# Reading a nanobody interface on a dienelactone hydrolase domain

The surface this nanobody covers is a patch of helices and loops with aromatic, aliphatic and acidic side chains. It belongs to a dienelactone hydrolase domain-containing protein from flowering plants (Magnoliopsida). All structures and binding effects here are computed, not measured.

Target sequence: MLRSFLASQEPTVELHILNFIETFDAYVVGKEDAPGIVVLQEWWGVDFEIKNHAVKISQLGPGFKALIPDLYRGKVGLDVAEAQHLMDGLDWQGAVKDIRASANWLKANGSKKVWLFVYLLD

Starting nanobody: EVQLQESGGGLVQAGGSLRLSCAASGSTLKYSDTGWYRQAPGKQREVVAVILFFGGTIYVDSVKGRFTISRDNAKNTVYLQMNSLKPEDTAVYYCNVRVKRGGVINEWGKGTLVTVSS

Here is the predicted structure of the unmutated complex.
């Protein structure tokens, strides 16, 4: 799995977070050539709630290609204690690299612009 | 309902420092992604720094090494320490938090103006 870290800012005013995608699970929804959005899981993991959220994001406005990197590698916390344990055990540098690799994957796979989206309320 | 209050903006000479604060009420920042964004006149709002729910940080290249984002969970506050300020850092700085519990997705502060004079 190739990892790359690119934090360069394009001349546009939009954020481009360039990360490395490994051969681990990620959940992608939306049109192949739509602008990309990296949708971050909560501390629970990649559960139904965040997957449904990604679908809704992909349908906003002109449409987006939404990708959820699975930071917990398939694990999901089912209660507060388990979620806390998963979060505490997360390798921060690895997780940031996964996020940047997700952005790189979207750019390589049809998205001209990619956002690390802090979702706006409208 | 999360409410965000930024403070710490002002006028500063190039090379100076400022510390921005974003105090949150209504929900904890501990489990949230929080970030600082800025908007210069006539430009689109851009990300400056993000601190993620697990503690990892991401910076835009133009501020890397000069700005530091941090979170004090006991005070429910996120900070942006801005050192070696340049006139091109002049902008309104906004705090943002993503809160997914209870359906609230994004909250923005009202902004704090930073002016860096030469």
């Amino acid at each position: 799995m190739l990892r790359s870290f690119l934090a360069s800012q394009e001349p546009t005013v939009e954020l481009h977070i360039l990360n490395f995608i490994e051969t681990f699970d990620a959940y992608v929804v939306g049109k192949e050539d739509a602008p990309g959005i990296v949708v971050l899981q909560e501390w629970w993991g990649v559960d139904f709630e965040i997957k449904n959220h990604a679908v809704k994001i992909s349908q906003l406005g002109p449409g987006f290609k939404a990708l959820i990197p699975d930071l917990y590698r398939g694990k999901v916390g089912l209660d507060v204690a388990e979620a806390q344990h998963l979060m505490d055990g997360l390798d921060w540098q690895g997780a940031v690299k996964d996020i940047r690799a997700s952005a790189n994957w979207l750019k390589a796979n049809g998205s001209k612009k990619v956002w690390l989206f802090v979702y706006l309320l409208d | 309902e999360v409410q965000l209050q930024e403070s710490g903006g002002g006028l500063v000479q190039a090379g100076g420092s400022l510390r921005l604060s974003c105090a949150a009420s209504g929900s904890t920042l501990k489990y949230s992604d929080t970030g600082w964004y800025r908007q210069a006149p006539g430009k689109q709002r851009e990300v400056v720094a993000v601190i993620l729910f697990f503690g990892g940080t991401i910076y835009v290249d133009s501020v890397k090494g000069r700005f530091t984002i941090s979170r004090d969970n006991a005070k429910n506050t996120v900070y942006l320490q801005m050192n070696s300020l340049k006139p091109e850092d002049t902008a309104v700085y906004y705090c943002n938090v993503r809160v997914k519990r209870g359906g609230v997705i994004n909250e923005w502060g009202k902004g704090t103006l930073v002016t860096v004079s030469s």

Residues are numbered sequentially along each chain, without an antibody numbering scheme. Mutations are always in the binder, and each step is compared with the parent, the best design up to that point.

## Step 1

Q: Binder I58 in CDR2 rests on target V96, while N106 in CDR3 contacts target Y119 and L120 and hydrogen-bonds to the Y119 backbone. Can I order I58Q+N106W without worrying about losing binding?

A: No, predicted binding drops sharply, and the parent stays. The variant cannot be placed reliably on the target. Losing a nonpolar contact or crowding a backbone hydrogen bond could each be responsible.

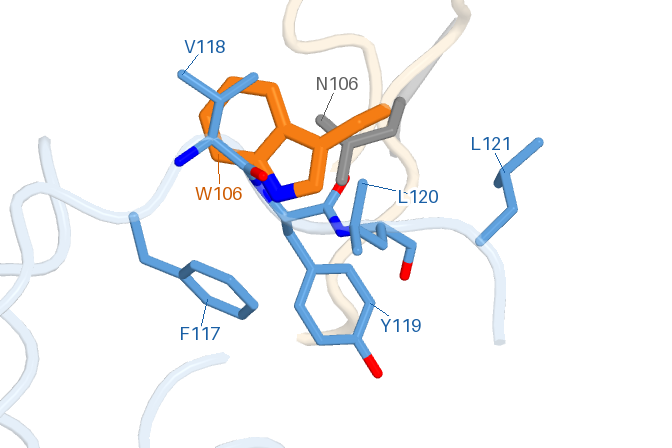
N106W is overlaid on the parent's pose near target Y119 and L120, with the old side chain gray, the new one orange and target residues blue. Dashes in these pictures mark polar contacts in a single prediction; the description keeps to bonds found in a majority of the models.

## Step 2

Q: Binder R98 in CDR3, like N106, hydrogen-bonds to the backbone of target Y119. Does R98Y+N106D weaken or strengthen the modelled association?

A: It weakens it greatly and is discarded. No dependable pose emerges. Aspartate cannot donate a side-chain hydrogen bond as asparagine does, and tyrosine lacks arginine's flexibility, so both links to that backbone may suffer.

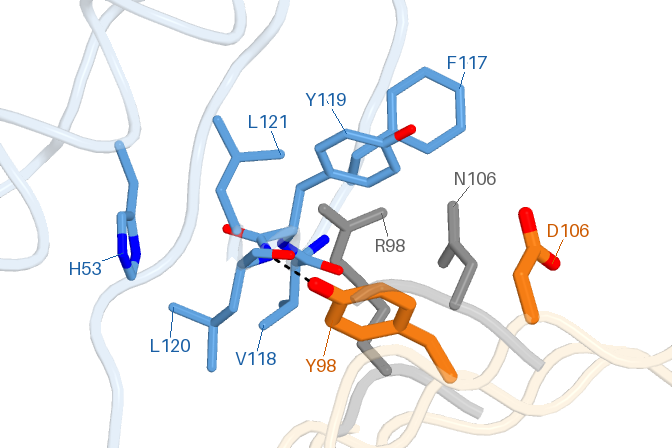
R98Y+N106D is shown with target F117 through L121.

## Step 3

Q: In CDR2, binder G56 grazes target W92 and V96, and I58 lies against V96. True or false: with G56N+I58F, the binder is predicted to bind less well than the parent.

A: True, and by a wide margin, so the parent remains. Its placement is too uncertain to read contacts from. Both side chains grow, which may crowd this edge of the interface.

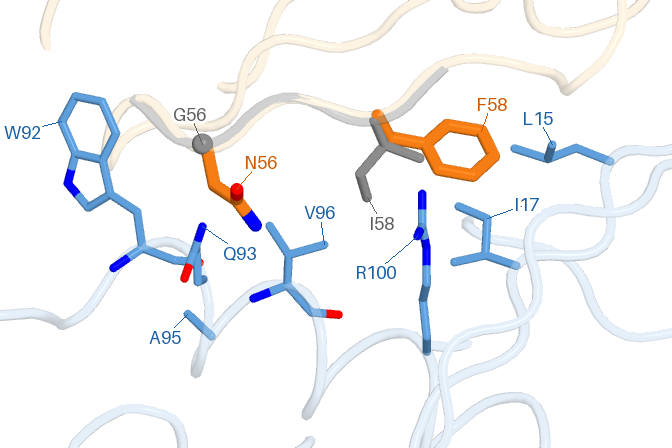
G56N+I58F is overlaid on the parent's pose near target W92 and V96.

## Step 4

Q: Binder K30 in CDR1 only brushes target Q84, and K100 in CDR3 only brushes target E42. What does K30R+K100V do to predicted affinity?

A: It raises it, and this variant becomes the parent. R30 still makes little contact, whereas V100 nestles against target E42, I50 and H53 and forms a backbone hydrogen bond to E42. Binder N106 loses its contact with target L120.

A compact valine may let the loop settle closer than lysine does. The contacts point to position 100, though neither mutation is tested alone.

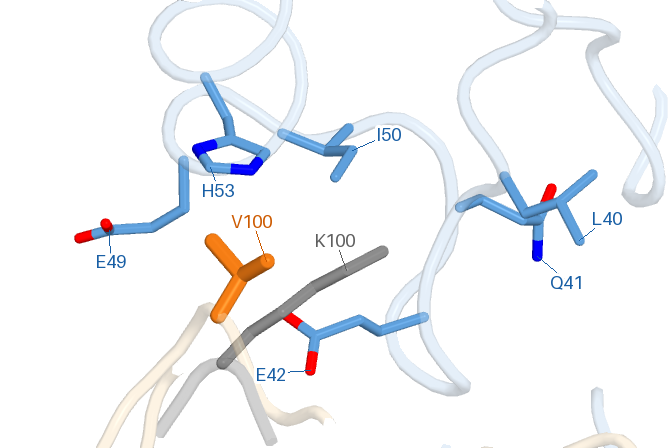
K100V is shown with target E42, I50 and H53.

## Step 5

Q: In CDR3, binder V99 skims target E42. R101 now has a backbone hydrogen bond to target E42, contacts with W44 and E49, and a salt bridge to D47. What happens to predicted affinity when V99Q+R101K is introduced?

A: It falls, and the step 4 parent stays. Q99 remains peripheral, while K101 keeps arginine's contacts and adds a backbone hydrogen bond to target E49. Binder D33 and F53 also gain contacts with target V118 and Y72, respectively. These contacts do not explain the decline.

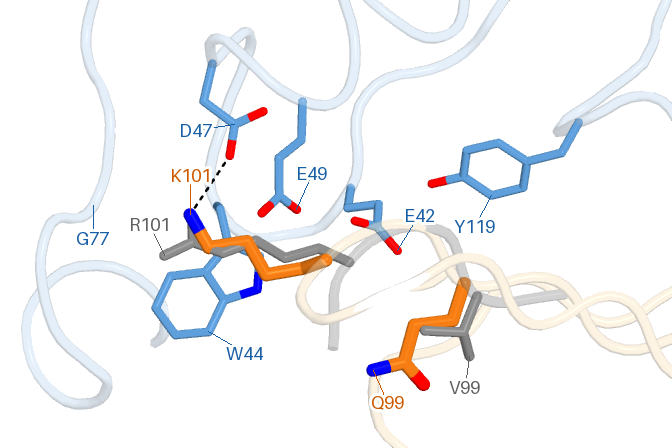
V99Q+R101K is shown with target E42, W44, D47 and E49.

## Step 6

Q: Binder G56 just reaches target W92, and R101 sits among target E42, W44, D47 and E49. Is G56L+R101K safe to order without losing binding?

A: No, binding is expected to drop, and the pair is set aside. L56 lies against target W92 and V96, and K101 behaves as in step 5. The shared R101K is a suspect on this parent, but the contacts reveal no defect.

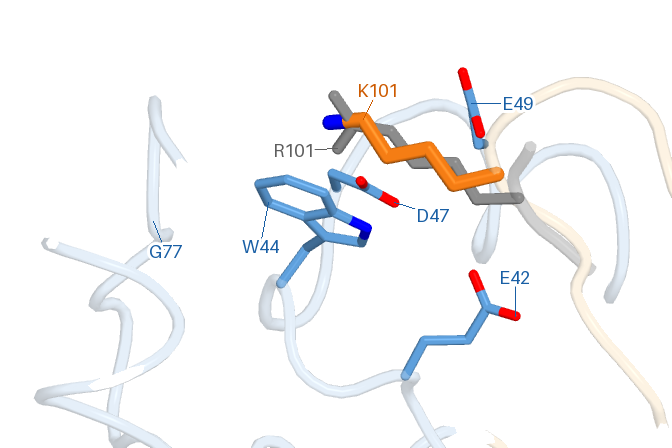
R101K is shown with target E42, W44, D47 and E49.

## Step 7

Q: In CDR2, binder V50 has no lasting target contact. F54 sits against target L90, W92 and A95, with a backbone hydrogen bond to W92. Does V50F+F54V weaken or strengthen the computed association?

A: It weakens it severely, leaving the parent unchanged. The model finds no convincing arrangement. Valine probably cannot fill the phenyl ring's place in this hydrophobic patch, and added bulk at position 50 may contribute.

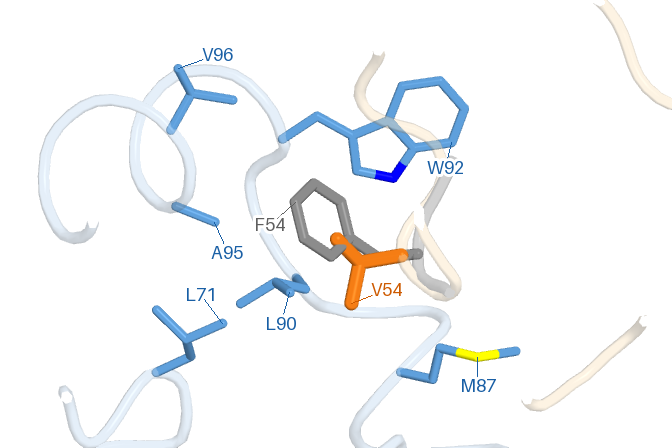
F54V is overlaid on the parent's pose near target L90, W92 and A95.

## Step 8

Q: Binder V50 makes no steady contact, and G55 in CDR2 lightly touches target W92. True or false: V50A+G55E is predicted to bind less well than the parent.

A: True, much less well, and it is dropped. Its pose is unresolved, and the sparse original contacts explain little. Glycine may permit a turn that positions neighboring F54, or V50 may support the nanobody's own structure.

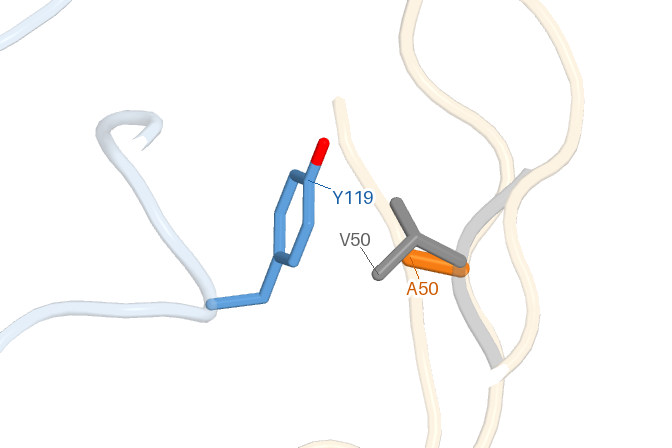
V50A is overlaid on the parent's pose near target Y119.

## Step 9

Q: Binder F53 in CDR2 is surrounded by target Q41, E42, W43, L71 and M87, while R98 now leans on target F117. What does F53M+R98W do to modelled affinity?

A: It lowers it substantially, so the parent is kept. W98 still meets target F117, but M53 no longer reaches Q41 or L71. Binder F54 picks up target L71 and loses its backbone hydrogen bond to W92. Methionine seems to fill the pocket less completely than a flat ring, although losing arginine could also matter.

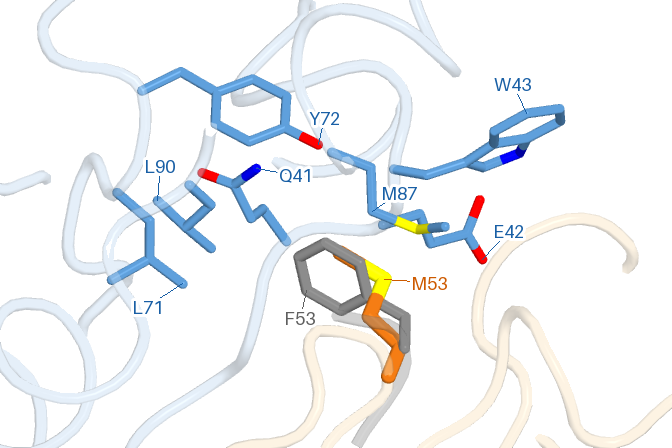
F53M is shown with target Q41, E42, W43, L71 and M87.

## Step 10

Q: Binder F53 occupies the pocket by target W43 and L71, and F54 covers target L90, W92 and A95. What happens to predicted affinity with F53S+F54M?

A: It falls steeply, and neither mutation is kept. No trustworthy complex is obtained. Removing both rings, one for a small polar serine, probably sacrifices much of the buried nonpolar surface.

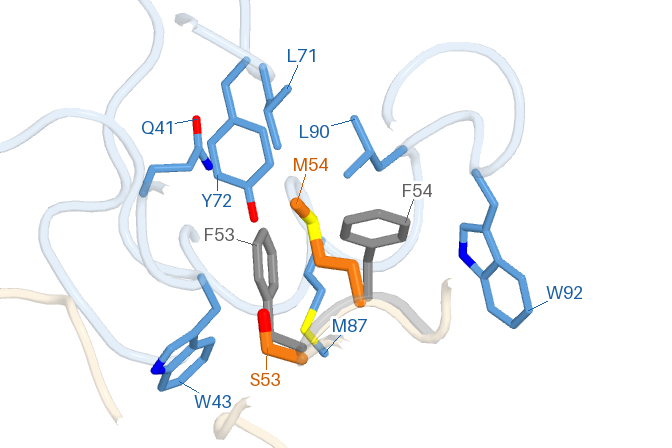
F53S+F54M is overlaid on the parent's pose near target W43, L71, L90 and W92.

## Step 11

Q: Binder Y31 in CDR1 contacts target W43 and M87 and hydrogen-bonds to Q84, while G56 grazes target W92. Can I order Y31P+G56L without expecting to lose binding?

A: Yes, predicted binding improves, making this the new parent. P31 retains target W43 and M87 without the Q84 hydrogen bond. L56 reaches target V96, and binder R30 now rests on target W43.

Proline may steady CDR1 while leucine extends the hydrophobic contact. G56L also appears in the weaker step 6 variant, so it is no guarantee of a gain.

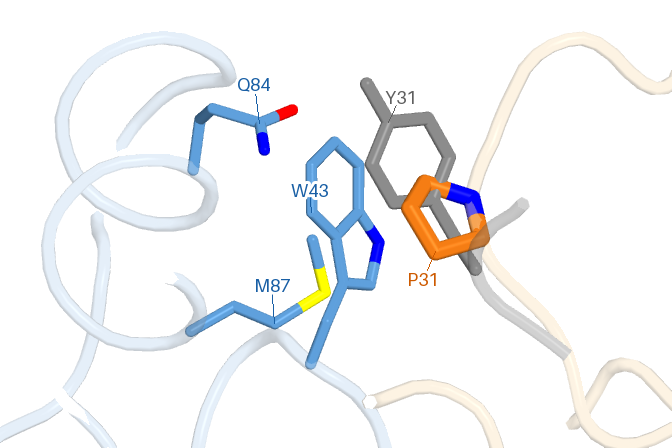
Y31P is shown with target W43, Q84 and M87.

## Step 12

Q: Binder I58 now only skims target L116 and Y119. R101 still engages target E42, W44 and E49 and forms a salt bridge with D47. Does I58M+R101Y weaken or strengthen the predicted association?

A: It weakens it, and the step 11 parent stands. M58 fits more closely against target L116 and Y119, and binder R98 gains a hydrogen bond to the target L40 backbone. Y101, however, holds no stable contact. Losing a positive charge beside acidic residues likely outweighs those gains.

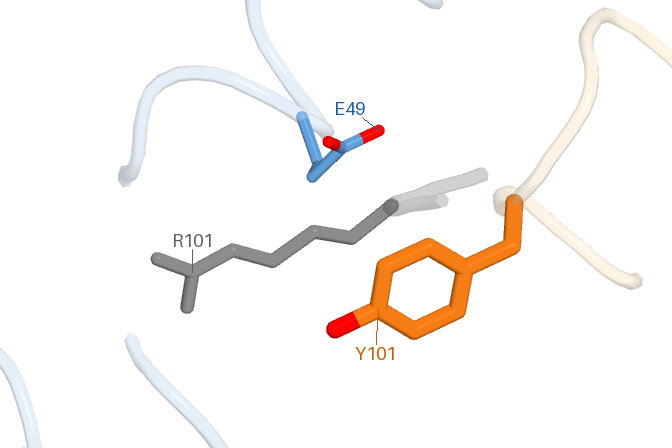
R101Y is shown near target E49, with the old binder overlaid on the new pose.

## Step 13

Q: Binder V99 still brushes target E42, and R101 keeps its contacts with target E42, W44, D47 and E49. True or false: on this parent, V99Q+R101K lowers predicted binding.

A: False; it is now predicted to bind better and becomes the parent. Q99 stays marginal, but K101 forms salt bridges with both target D47 and E49. Binder D33 gains target F117, and framework Y37 gains target L121. Binder R98 trades its F117 contact for a hydrogen bond to the target L120 backbone.

The same pair loses in step 5, before Y31P+G56L is present. Those mutations may shift the binder enough for lysine to reach both carboxylates.

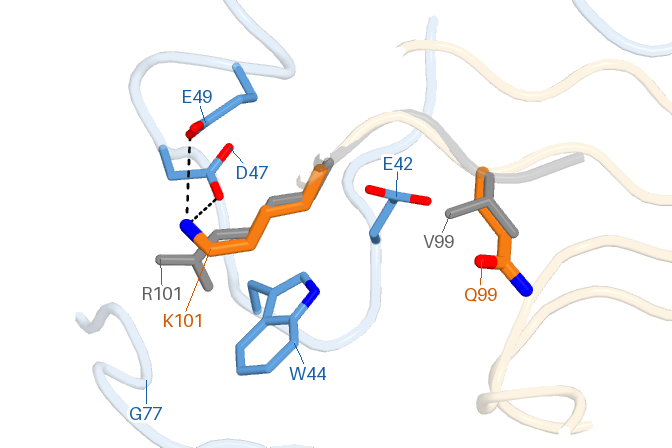
V99Q+R101K is shown beside target E42, W44, D47 and E49.

## Step 14

Q: In CDR3, binder K101 pairs with target D47 and E49 and contacts E42 and W44, while V104 touches target H53. What does K101G+V104I do to computed affinity?

A: It lowers it greatly, so the step 13 parent stays. G101 only grazes target E42 and E49, and I104 only grazes target H53 and K56. Binder D33, Y37 and V47 lose contacts along target F117 to Y119, although binder R98 gains Y119. Losing the salt bridges plausibly loosens the wider interface.

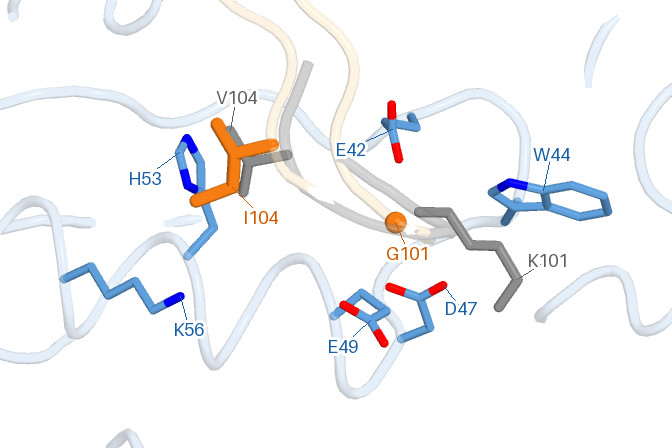
K101G+V104I is shown with target D47, E49, H53 and K56.

## Step 15

Q: Binder R30 rests on target W43, and F54 on target L90, W92 and A95. What happens to expected affinity when R30F+F54H is introduced?

A: It falls markedly, and the variant is discarded. Its position on the target is uncertain. Histidine keeps a ring but is smaller and more polar, likely a poor match for this greasy patch. R30F may share the blame.

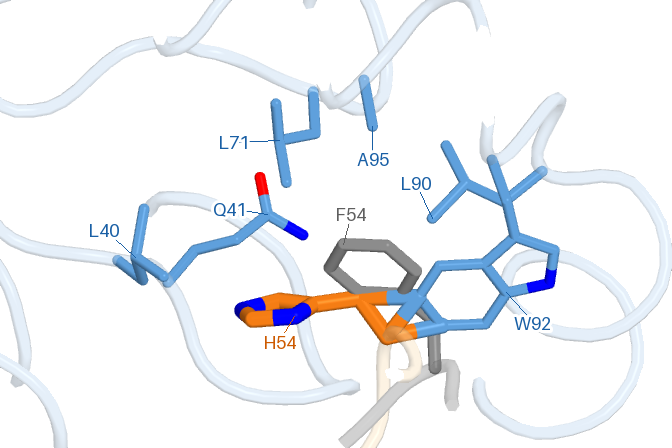
F54H is shown with target L90, W92 and A95.

## Step 16

Q: Binder F53 fills the pocket by target W43, L71 and M87. V100 contacts target E42, E49 and H53, with a backbone hydrogen bond to E42. Could I order F53T+V100Y and expect to keep binding?

A: No, predicted binding drops heavily, and the parent holds. No reliable pose is found. Threonine probably underfills the pocket, while tyrosine may be too large for valine's snug site.

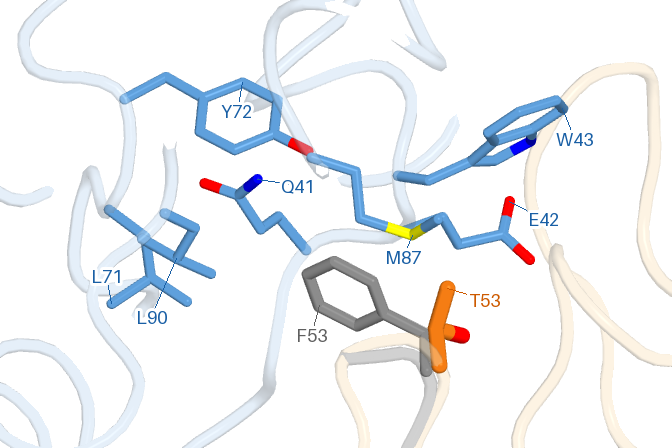
F53T is overlaid on the parent's pose near target W43, L71 and M87.

## Step 17

Q: Binder V50 now touches target V118, and Q99 skims target E42. Does V50I+Q99V weaken or strengthen the modelled association?

A: It weakens it, so neither mutation carries forward. Both positions keep their contacts, but binder D33 loses target F117. That suggests a small shift in fit, without showing which mutation causes it.

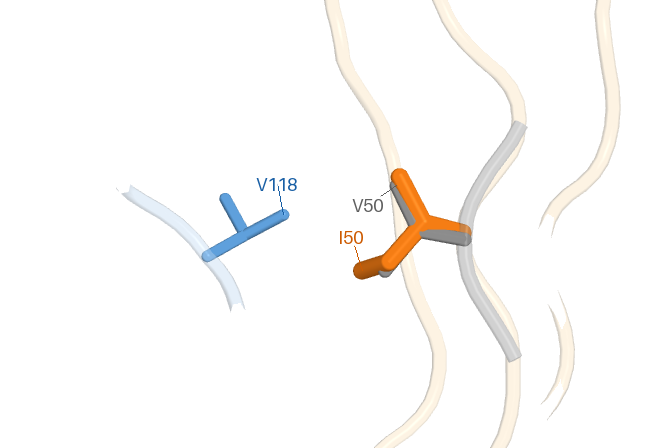
V50I is shown with target V118.

## Step 18

Q: Binder F54 spans target L90, W92 and A95, and V104 meets target H53. True or false: F54I+V104S is predicted to bind less well than the parent.

A: True, far less well, and the parent remains. I54 keeps only target L90, and S104 has no persistent contact. Binder R30 leaves target W43 for M87 and a salt bridge with D88, while binder D33 and Y37 lose their links to target F117 and V118. Isoleucine seems to lack the ring's reach, and serine probably costs useful nonpolar contact.

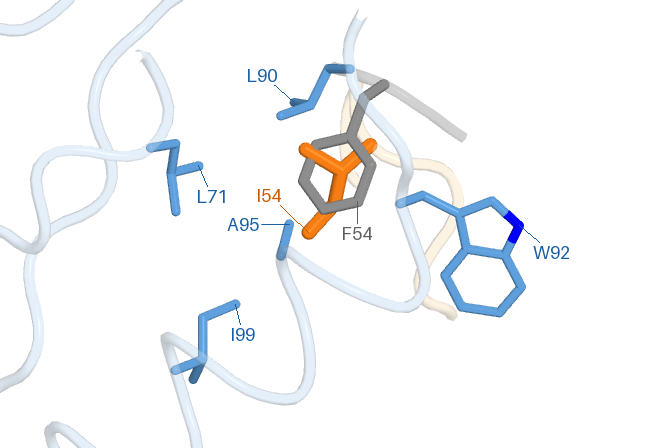
F54I is shown with target L90, W92 and A95.

## The best design

The step 13 design is the best overall, carrying K30R+Y31P+G56L+V99Q+K100V+R101K. It is predicted to bind far better than the starting nanobody, with a confidently modelled interface.

Final sequence: EVQLQESGGGLVQAGGSLRLSCAASGSTLRPSDTGWYRQAPGKQREVVAVILFFGLTIYVDSVKGRFTISRDNAKNTVYLQMNSLKPEDTAVYYCNVRQVKGGVINEWGKGTLVTVSS

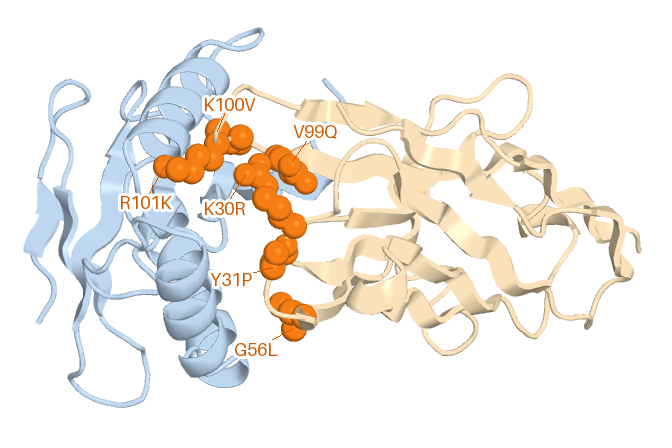
The whole final complex shows the target in pale blue, the binder in pale orange and side chains that differ from the start as orange spheres.

## What this target wants

The predictions favor phenylalanine at binder positions 53 and 54, one in the pocket by target W43, L71 and M87, the other across target L90, W92 and A95. Every variant replacing either fares far worse, though each also carries a second mutation.

In CDR3, they favor a compact nonpolar residue at 100, against target E42 and H53, and a positive charge at 101, beside target D47 and E49. Whether lysine or arginine serves better appears to depend on the rest of the binder. Binder V104 adds contact with target H53, while R98, N106 and framework Y37 offer hydrogen bonds along target V118 to D122.

Around this core, the best design places binder R30 and P31 against target W43 and L56 against target V96. The predictions argue against smaller or polar replacements for the phenylalanines, a neutral residue at 101 and, more tentatively, changes to V50, G55 or I58. Added contacts alone do not ensure better predicted binding, so each mutation needs judging on the parent that will carry it.